Mutations in a nanobody designed against a YdhG-like protein

The target was a YdhG-like domain-containing protein from Sphaerochaeta.

Target sequence: MRDQDSRVDAYIAQFSEEQQSRMKALRSLIHETVPQVRETIKYAMPTFLYEGDLIYFAANKNHTGLYPMPSGVSHFAEELLSYHTSKGAIRFPLDRALPLDLIRRIILFRVEENERKQEEKKHKNKK

Starting nanobody, numbered sequentially along the chain: EVQLVESGGGLVQPGGSLRLSCTASGMTFRIYRMGWYRQAPGNQRELAATILGRRGEYYADSVKGRFTISRDKNTVYLQMNSLKPEDTAVYYCHLLIIDPRYRASDYWGQGTQVTVSS

In silico complex, binder last:
């Protein structure tokens, strides 16, 4: 695992064994999918950076939260119908396994979106 | 049916250079990621370099500054400079292909031997 932040280690360690296992799975999936990713803490949550903010996750009382930006929720809306969602958040209840294949696809979408936005930013700044 | 054609391996002296290439064909969906993994005898396969998405280059620390990955459509290249005996391994081309729903499939080349004589 490259470029891990000890503050993310500390965040994960404060929760139940069940949440730790789920968050470690998410962390591993993110690094496997995006080897370039860097870690930080924003909004008191583990934060993953690739050409900007990519994705966040957090432990909550009865679920694991994933925060792939509003576009990450809306793009996959049909596949997220069985989960509670809000504008920029997805709740993965503890009594169901994390859908790691779907989450990987969300990450891949967010990578391309960040690259596109960064390219548009460079184009605009050169005017 | 995806087909990968690898080339460019061989035997070089320490400090030498090699250029690997890998061309993909037979795809109906787009290539999302291309890269190179390597496996030395007795070791696990490890990522050496990859291009993710449109522009995301990544290099393992052990090759950073010496290797350069590049992509031209369906062909990925690995320019390997300042080669060391520790770089001796079988190098495998890797493809990640995605469909419109971002479902991904991994494809691997047969591997090409790189030997850096001490």
């Amino acid at each position: 695992m490259r470029d891990q932040d000890s503050r993310v280690d500390a965040y994960i360690a404060q929760f139940s064994e069940e949440q730790q296992s789920r968050m470690k799975a998410l962390r591993s999936l993110i690094h496997e999918t995006v080897p370039q990713v860097r870690e930080t803490i924003k909004y008191a949550m583990p934060t993953f950076l690739y050409e900007g903010d990519l994705i966040y996750f957090a432990a909550n009382k009865n679920h694991t939260g994933l925060y792939p930006m509003p576009s990450g929720v809306s793009h996959f809306a049909e596949e997220l119908l069985s989960y509670h969602t809000s504008k920029g958040a997805i709740r993965f209840p503890l009594d169901r396994a994390l859908p790691l294949d779907l989450i990987r696809r969300i990450i891949l979408f967010r990578v391309e979106e960040n690259e596109r936005k960064q390219e548009e930013k460079k184009h605009k700044n050169k005017k | 049916e995806v087909q990968l054609v690898e080339s460019g391996g061989g035997l070089v002296q320490p400090g030498g250079s090699l250029r690997l290439s890998c061309t993909a064909s037979g795809m109906t969906f787009r290539i999302y990621r291309m890269g190179w993994y390597r496996q030395a005898p007795g070791n696990q396969r490890e990522l050496a370099a990859t291009i993710l998405g449109r522009r995301g280059e990544y290099y393992a620390d052990s090759v950073k500054g010496r290797f350069t990955i590049s992509r031209d459509k369906n062909t990925v290249y690995l320019q390997m400079n300042s080669l060391k005996p520790e770089d001796t391994a079988v190098y495998y081309c890797h493809l990640l292909i995605i469909d419109p729903r971002y479902r991904a499939s991994d494809y691997w080349g047969q591997g090409t031997q790189v030997t850096v004589s001490s």

All structures and effects were computed rather than measured, with each effect resting on how a structure prediction model scored the interface.

The first design made the mutation G53F in the nanobody's CDR2, where the glycine had only grazed target E115. It scored far below the starting sequence, which remained the template for further mutations. No reliable complex was predicted, perhaps because the loop had no room for a ring or needed glycine's backbone freedom.

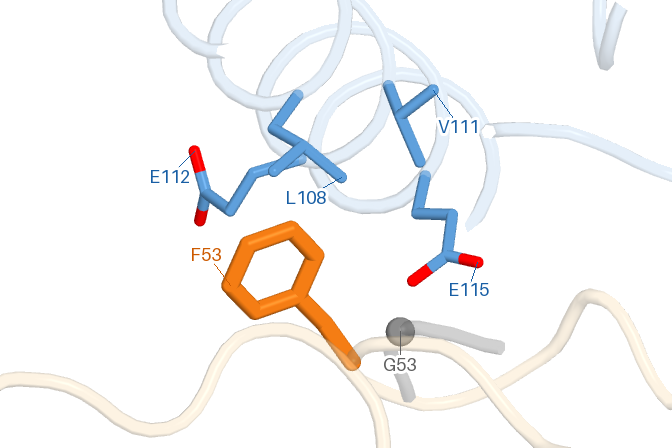
G53F, with the old residue in gray, the new in orange, and target L108, V111, E112 and E115 in blue. Each close-up shows one of several predicted models, with close polar atoms joined by dashes; the discussion ignores those that don't recur across predictions.

The next design combined R33I, L52I and Y58W. In CDR1, R33 had hydrogen-bonded to the backbone of target E32 and T33. In CDR2, L52 had rested on target V111, and Y58 on P35 and Q36. The predicted effect was strongly negative, and the nanobody's placement became uncertain. Isoleucine cannot replace arginine's side-chain hydrogen bonds, a plausible cause, although no mutation was isolated.

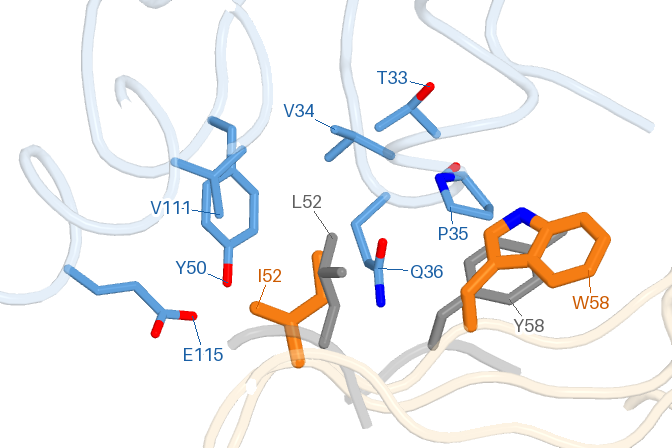
L52I and Y58W near target V34, P35, Q36 and V111.

L52Y came with two CDR3 mutations, I98L and D106E. Beyond the contact of L52 with target V111, little was involved: I98 had brushed target L108 and E112, and D106 had just reached R104. This design fell far below the template and gave no dependable pose. The bulkier tyrosine may have crowded the interface, but either CDR3 change could have disturbed its loop.

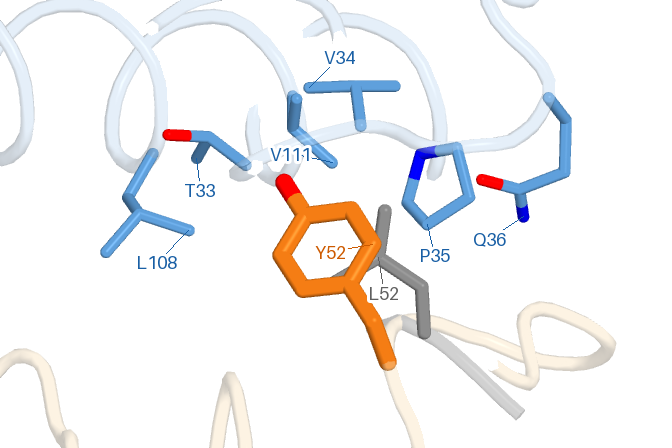
L52Y near target P35, Q36, L108 and V111.

R30Y replaced a CDR1 arginine that had formed a salt bridge with target E112. The predicted effect was large and negative. There was no trustworthy complex to inspect, but losing a positive charge beside an acidic stretch of helix was a likely reason.

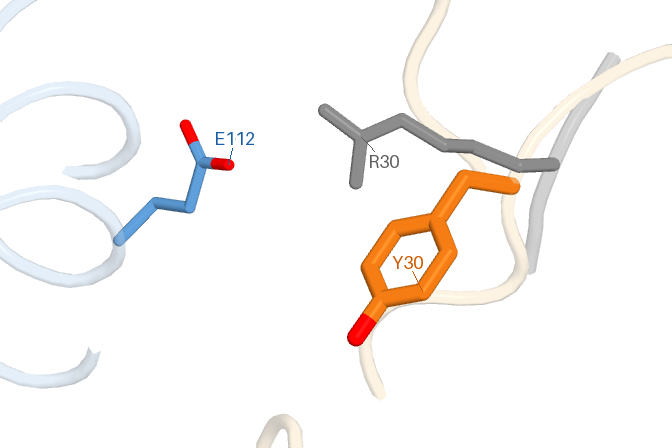
R30Y beside target E112.

E57G, Y58N and Y102F were made together. E57 had lightly touched target Q36, Y58 had covered P35 and Q36, and Y102 in CDR3 had nestled against target R105, L108, F109 and E112, hydrogen-bonding to the last. The design scored about level with the template and was not carried forward. G57 still grazed target Q36, N58 kept only P35, and F102 retained the packing without the hydrogen bond, suggesting that the ring mattered more than its hydroxyl. Elsewhere, binder R30 switched from target E112 to E115, and I98 settled onto L108. Binder Y32 left target E112 and moved its hydrogen bond from the backbone of L108 to that of T33.

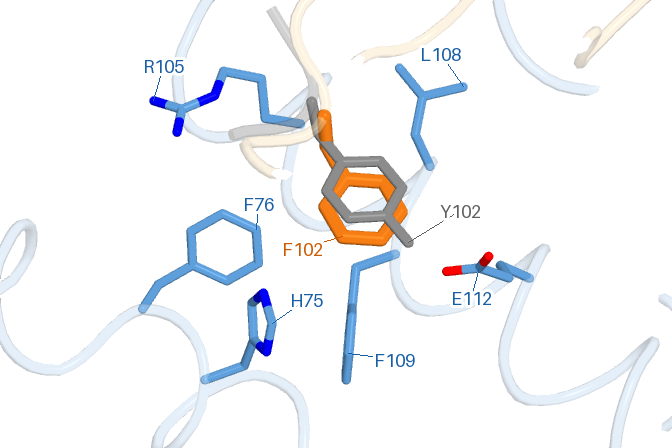
Y102F among target R105, L108, F109 and E112.

Y58L alone exchanged the ring over target P35 and Q36 for a branched aliphatic chain. It scored far below the template, with no convincing placement. Aromatic rings stack well on proline, but asparagine had been tolerated alongside other mutations, so leucine's shape may have mattered as much as the missing ring.

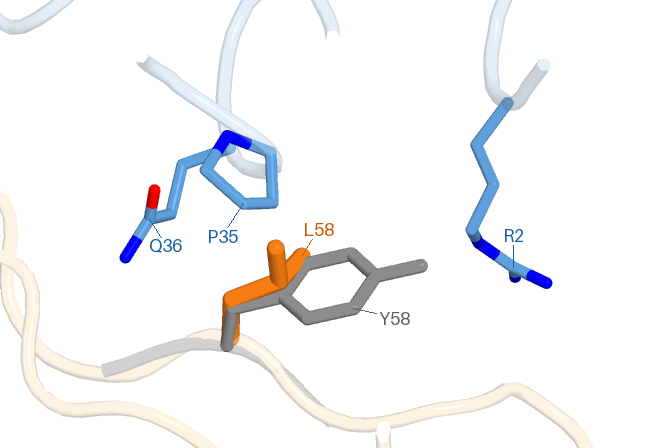
Y58L laid onto the earlier design's pose, with target R2, P35 and Q36.

Another design joined L52I and Y58W to R103Y in CDR3. L52 had contacted target V111, Y58 had lain on P35 and Q36, and R103 had leaned against R105. The predicted effect was positive, and this became the template. I52 shifted to target Q36, W58 kept both contacts and hydrogen-bonded to the P35 backbone, and Y103 both packed against and hydrogen-bonded to R105. Binder R33 gained contact with target P35 and was no longer close to the like-charged R104, while Y32 lost its L108 hydrogen bond and E112 contact. The added hydrogen bonds and reduced crowding of positive charge may have helped, though no single mutation could be credited. The result also cast suspicion on R33I in the earlier design containing L52I and Y58W.

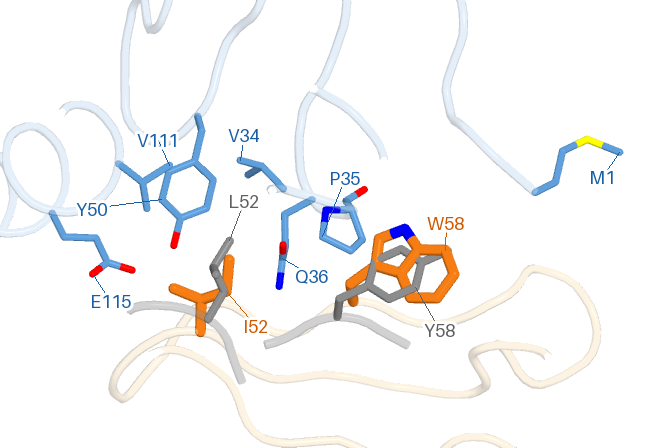
Y58W and L52I near target V34, P35, Q36 and V111.

On this template, T50L enlarged a CDR2 residue that had sat against target P35. The design scored far below the template, and its pose was unreliable. Leucine was probably too large for the space around a proline already contacted by binder R33, L47 and W58.

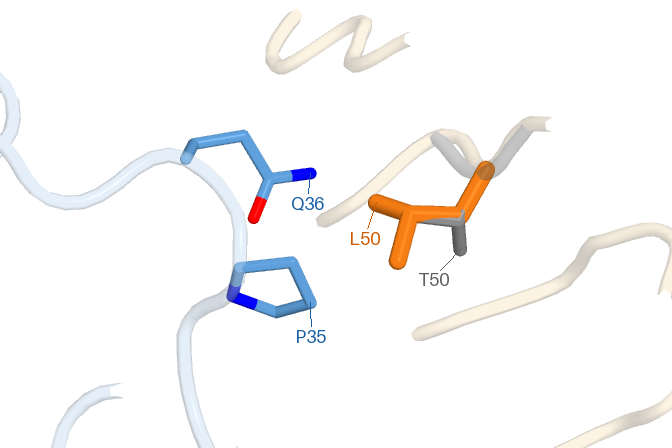
T50L laid onto the earlier design's pose, with target P35 and Q36.

Y102R put arginine in place of the ring lodged among target R105, L108, F109 and E112. A strongly negative predicted effect followed, without a credible complex. Unlike phenylalanine, a flexible, charged chain presumably suited this partly hydrophobic patch poorly, especially beside target R105.

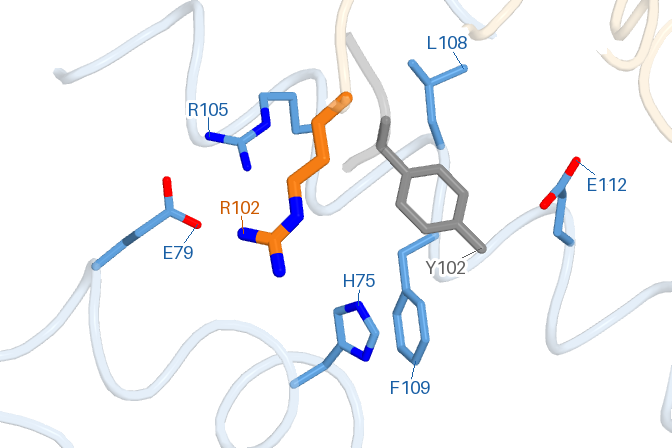
Y102R laid onto the earlier design's pose, with target R105, L108, F109 and E112.

P100R changed a CDR3 proline that had made no consistent contact with the target. It scored above the template and was kept in all later designs. The arginine found no steady partner either, so the contacts did not explain the gain. Altered loop flexibility or longer-range electrostatics were possibilities.

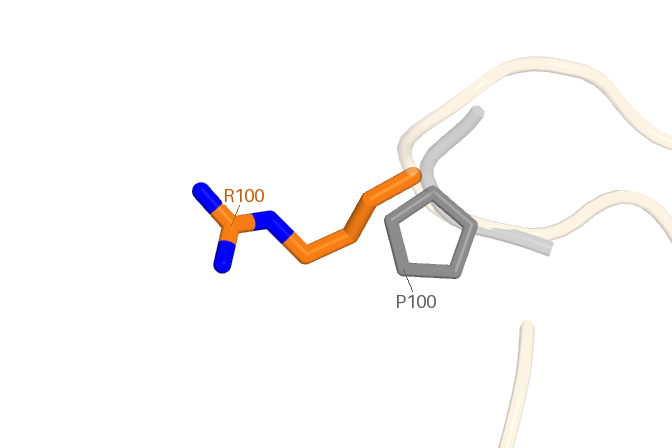
P100R, with no target residue near enough to be drawn.

R101S shortened the neighboring arginine, which had bridged to target E79 and, despite their like charges, lain near R105 and bonded to it through the backbone. The predicted effect was neutral, and the template stayed. Serine preserved the backbone hydrogen bond, and losing both an attraction and a repulsion may have roughly balanced out.

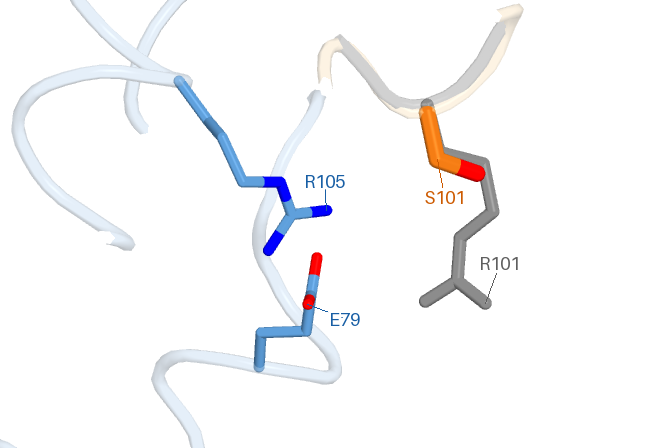
R101S with target E79 and R105.

R55S altered a CDR2 arginine that by then lay against the positively charged target K122. The design scored about the same as the template and was not adopted. Serine only skimmed K122, suggesting that this contact had offered little net benefit.

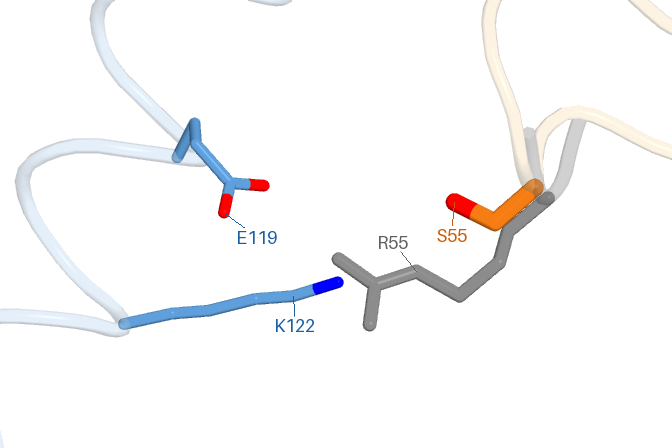
R55S with target E119 and K122.

R30G, E57I and R101S together replaced the arginines paired with target E112 and E79 and the glutamate at the edge of Q36. This design scored below the template. G30 had no lasting contact, I57 still only brushed target Q36, and S101 kept its backbone bond. Since R101S alone had been neutral and R30Y harmful, the lost R30 salt bridge was the likeliest cause.

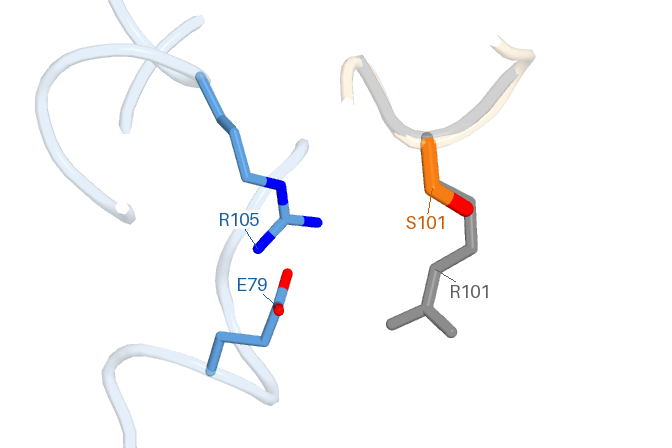
R101S in the triple mutant, with target E79 and R105.

Y103W enlarged the ring that had rested on and hydrogen-bonded to target R105. There was essentially no predicted effect, so tyrosine stayed. Tryptophan kept the packing but lost the bond, which suggested that an aromatic face against the arginine was sufficient.

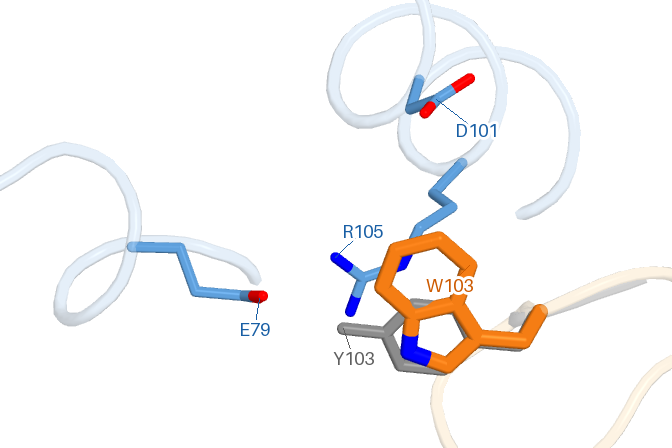
Y103W with target E79, D101 and R105.

I98Y, R101G and Y103H all fell in CDR3, where I98 had touched target L108, R101 had engaged E79 and R105, and Y103 had lain on R105. The combination scored far below the template and could not be placed with confidence. Crowding at 98, a looser backbone at 101 or the smaller ring at 103 could each have contributed.

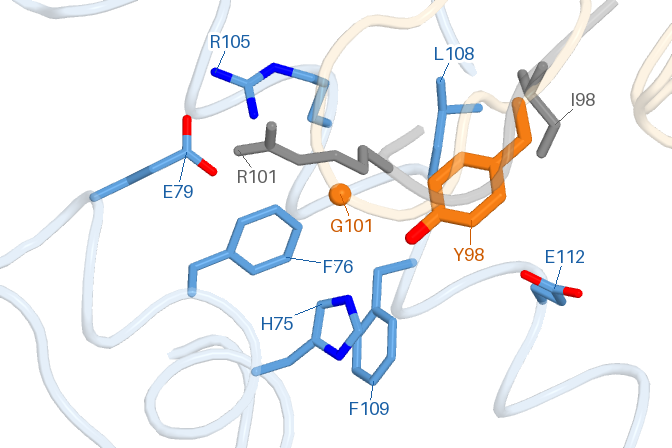
I98Y and R101G near target E79, R105, L108 and F109.

R101Y substituted a ring for the arginine that bridged to target E79 and sat beside R105. It scored level with the template, which was retained. As with serine, only the backbone hydrogen bond to R105 remained, implying that this side chain mattered little.

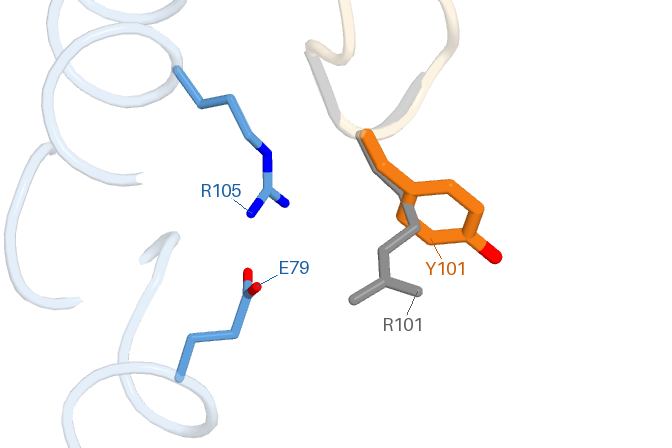
R101Y with target E79 and R105.

The best design carried L52I, Y58W, P100R and R103Y. It scored far above the starting nanobody, and its interface was predicted with confidence.

Final sequence: EVQLVESGGGLVQPGGSLRLSCTASGMTFRIYRMGWYRQAPGNQRELAATIIGRRGEWYADSVKGRFTISRDKNTVYLQMNSLKPEDTAVYYCHLLIIDRRYYASDYWGQGTQVTVSS

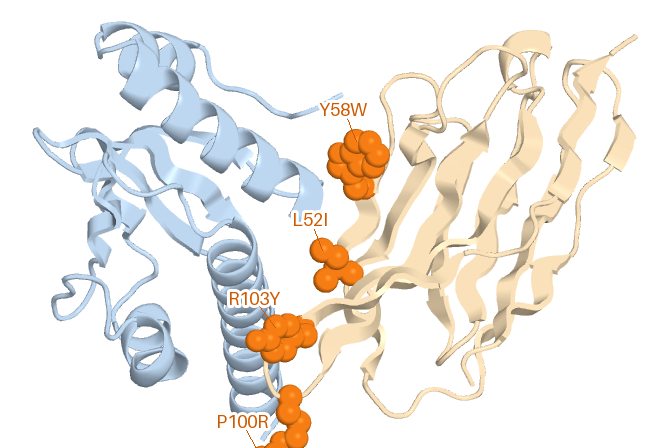
The final complex, with the target in pale blue, the nanobody in pale orange and the mutated side chains as orange spheres.

Overall, the predictions favored a binder that held both the target's E32 to Q36 segment and the helix bearing R105 to E119. Around target P35 and Q36, that meant arginine at binder position 33 to bond to the nearby backbone, a small threonine at 50, and tryptophan at 58 together with isoleucine at 52. Along the helix, it meant aromatic rings at 102 and 103 and arginine at 30 facing target E112, accompanied by Y32 and I98 on target L108 and R54 paired with E119. Arginine was preferred to proline at 100 without a clear contact, while 55 and 101 tolerated the single substitutions tried. The predictions argued against added bulk at 50 or 53, leucine at 58, arginine at 102, and removing the arginine at 30 or, less certainly, at 33.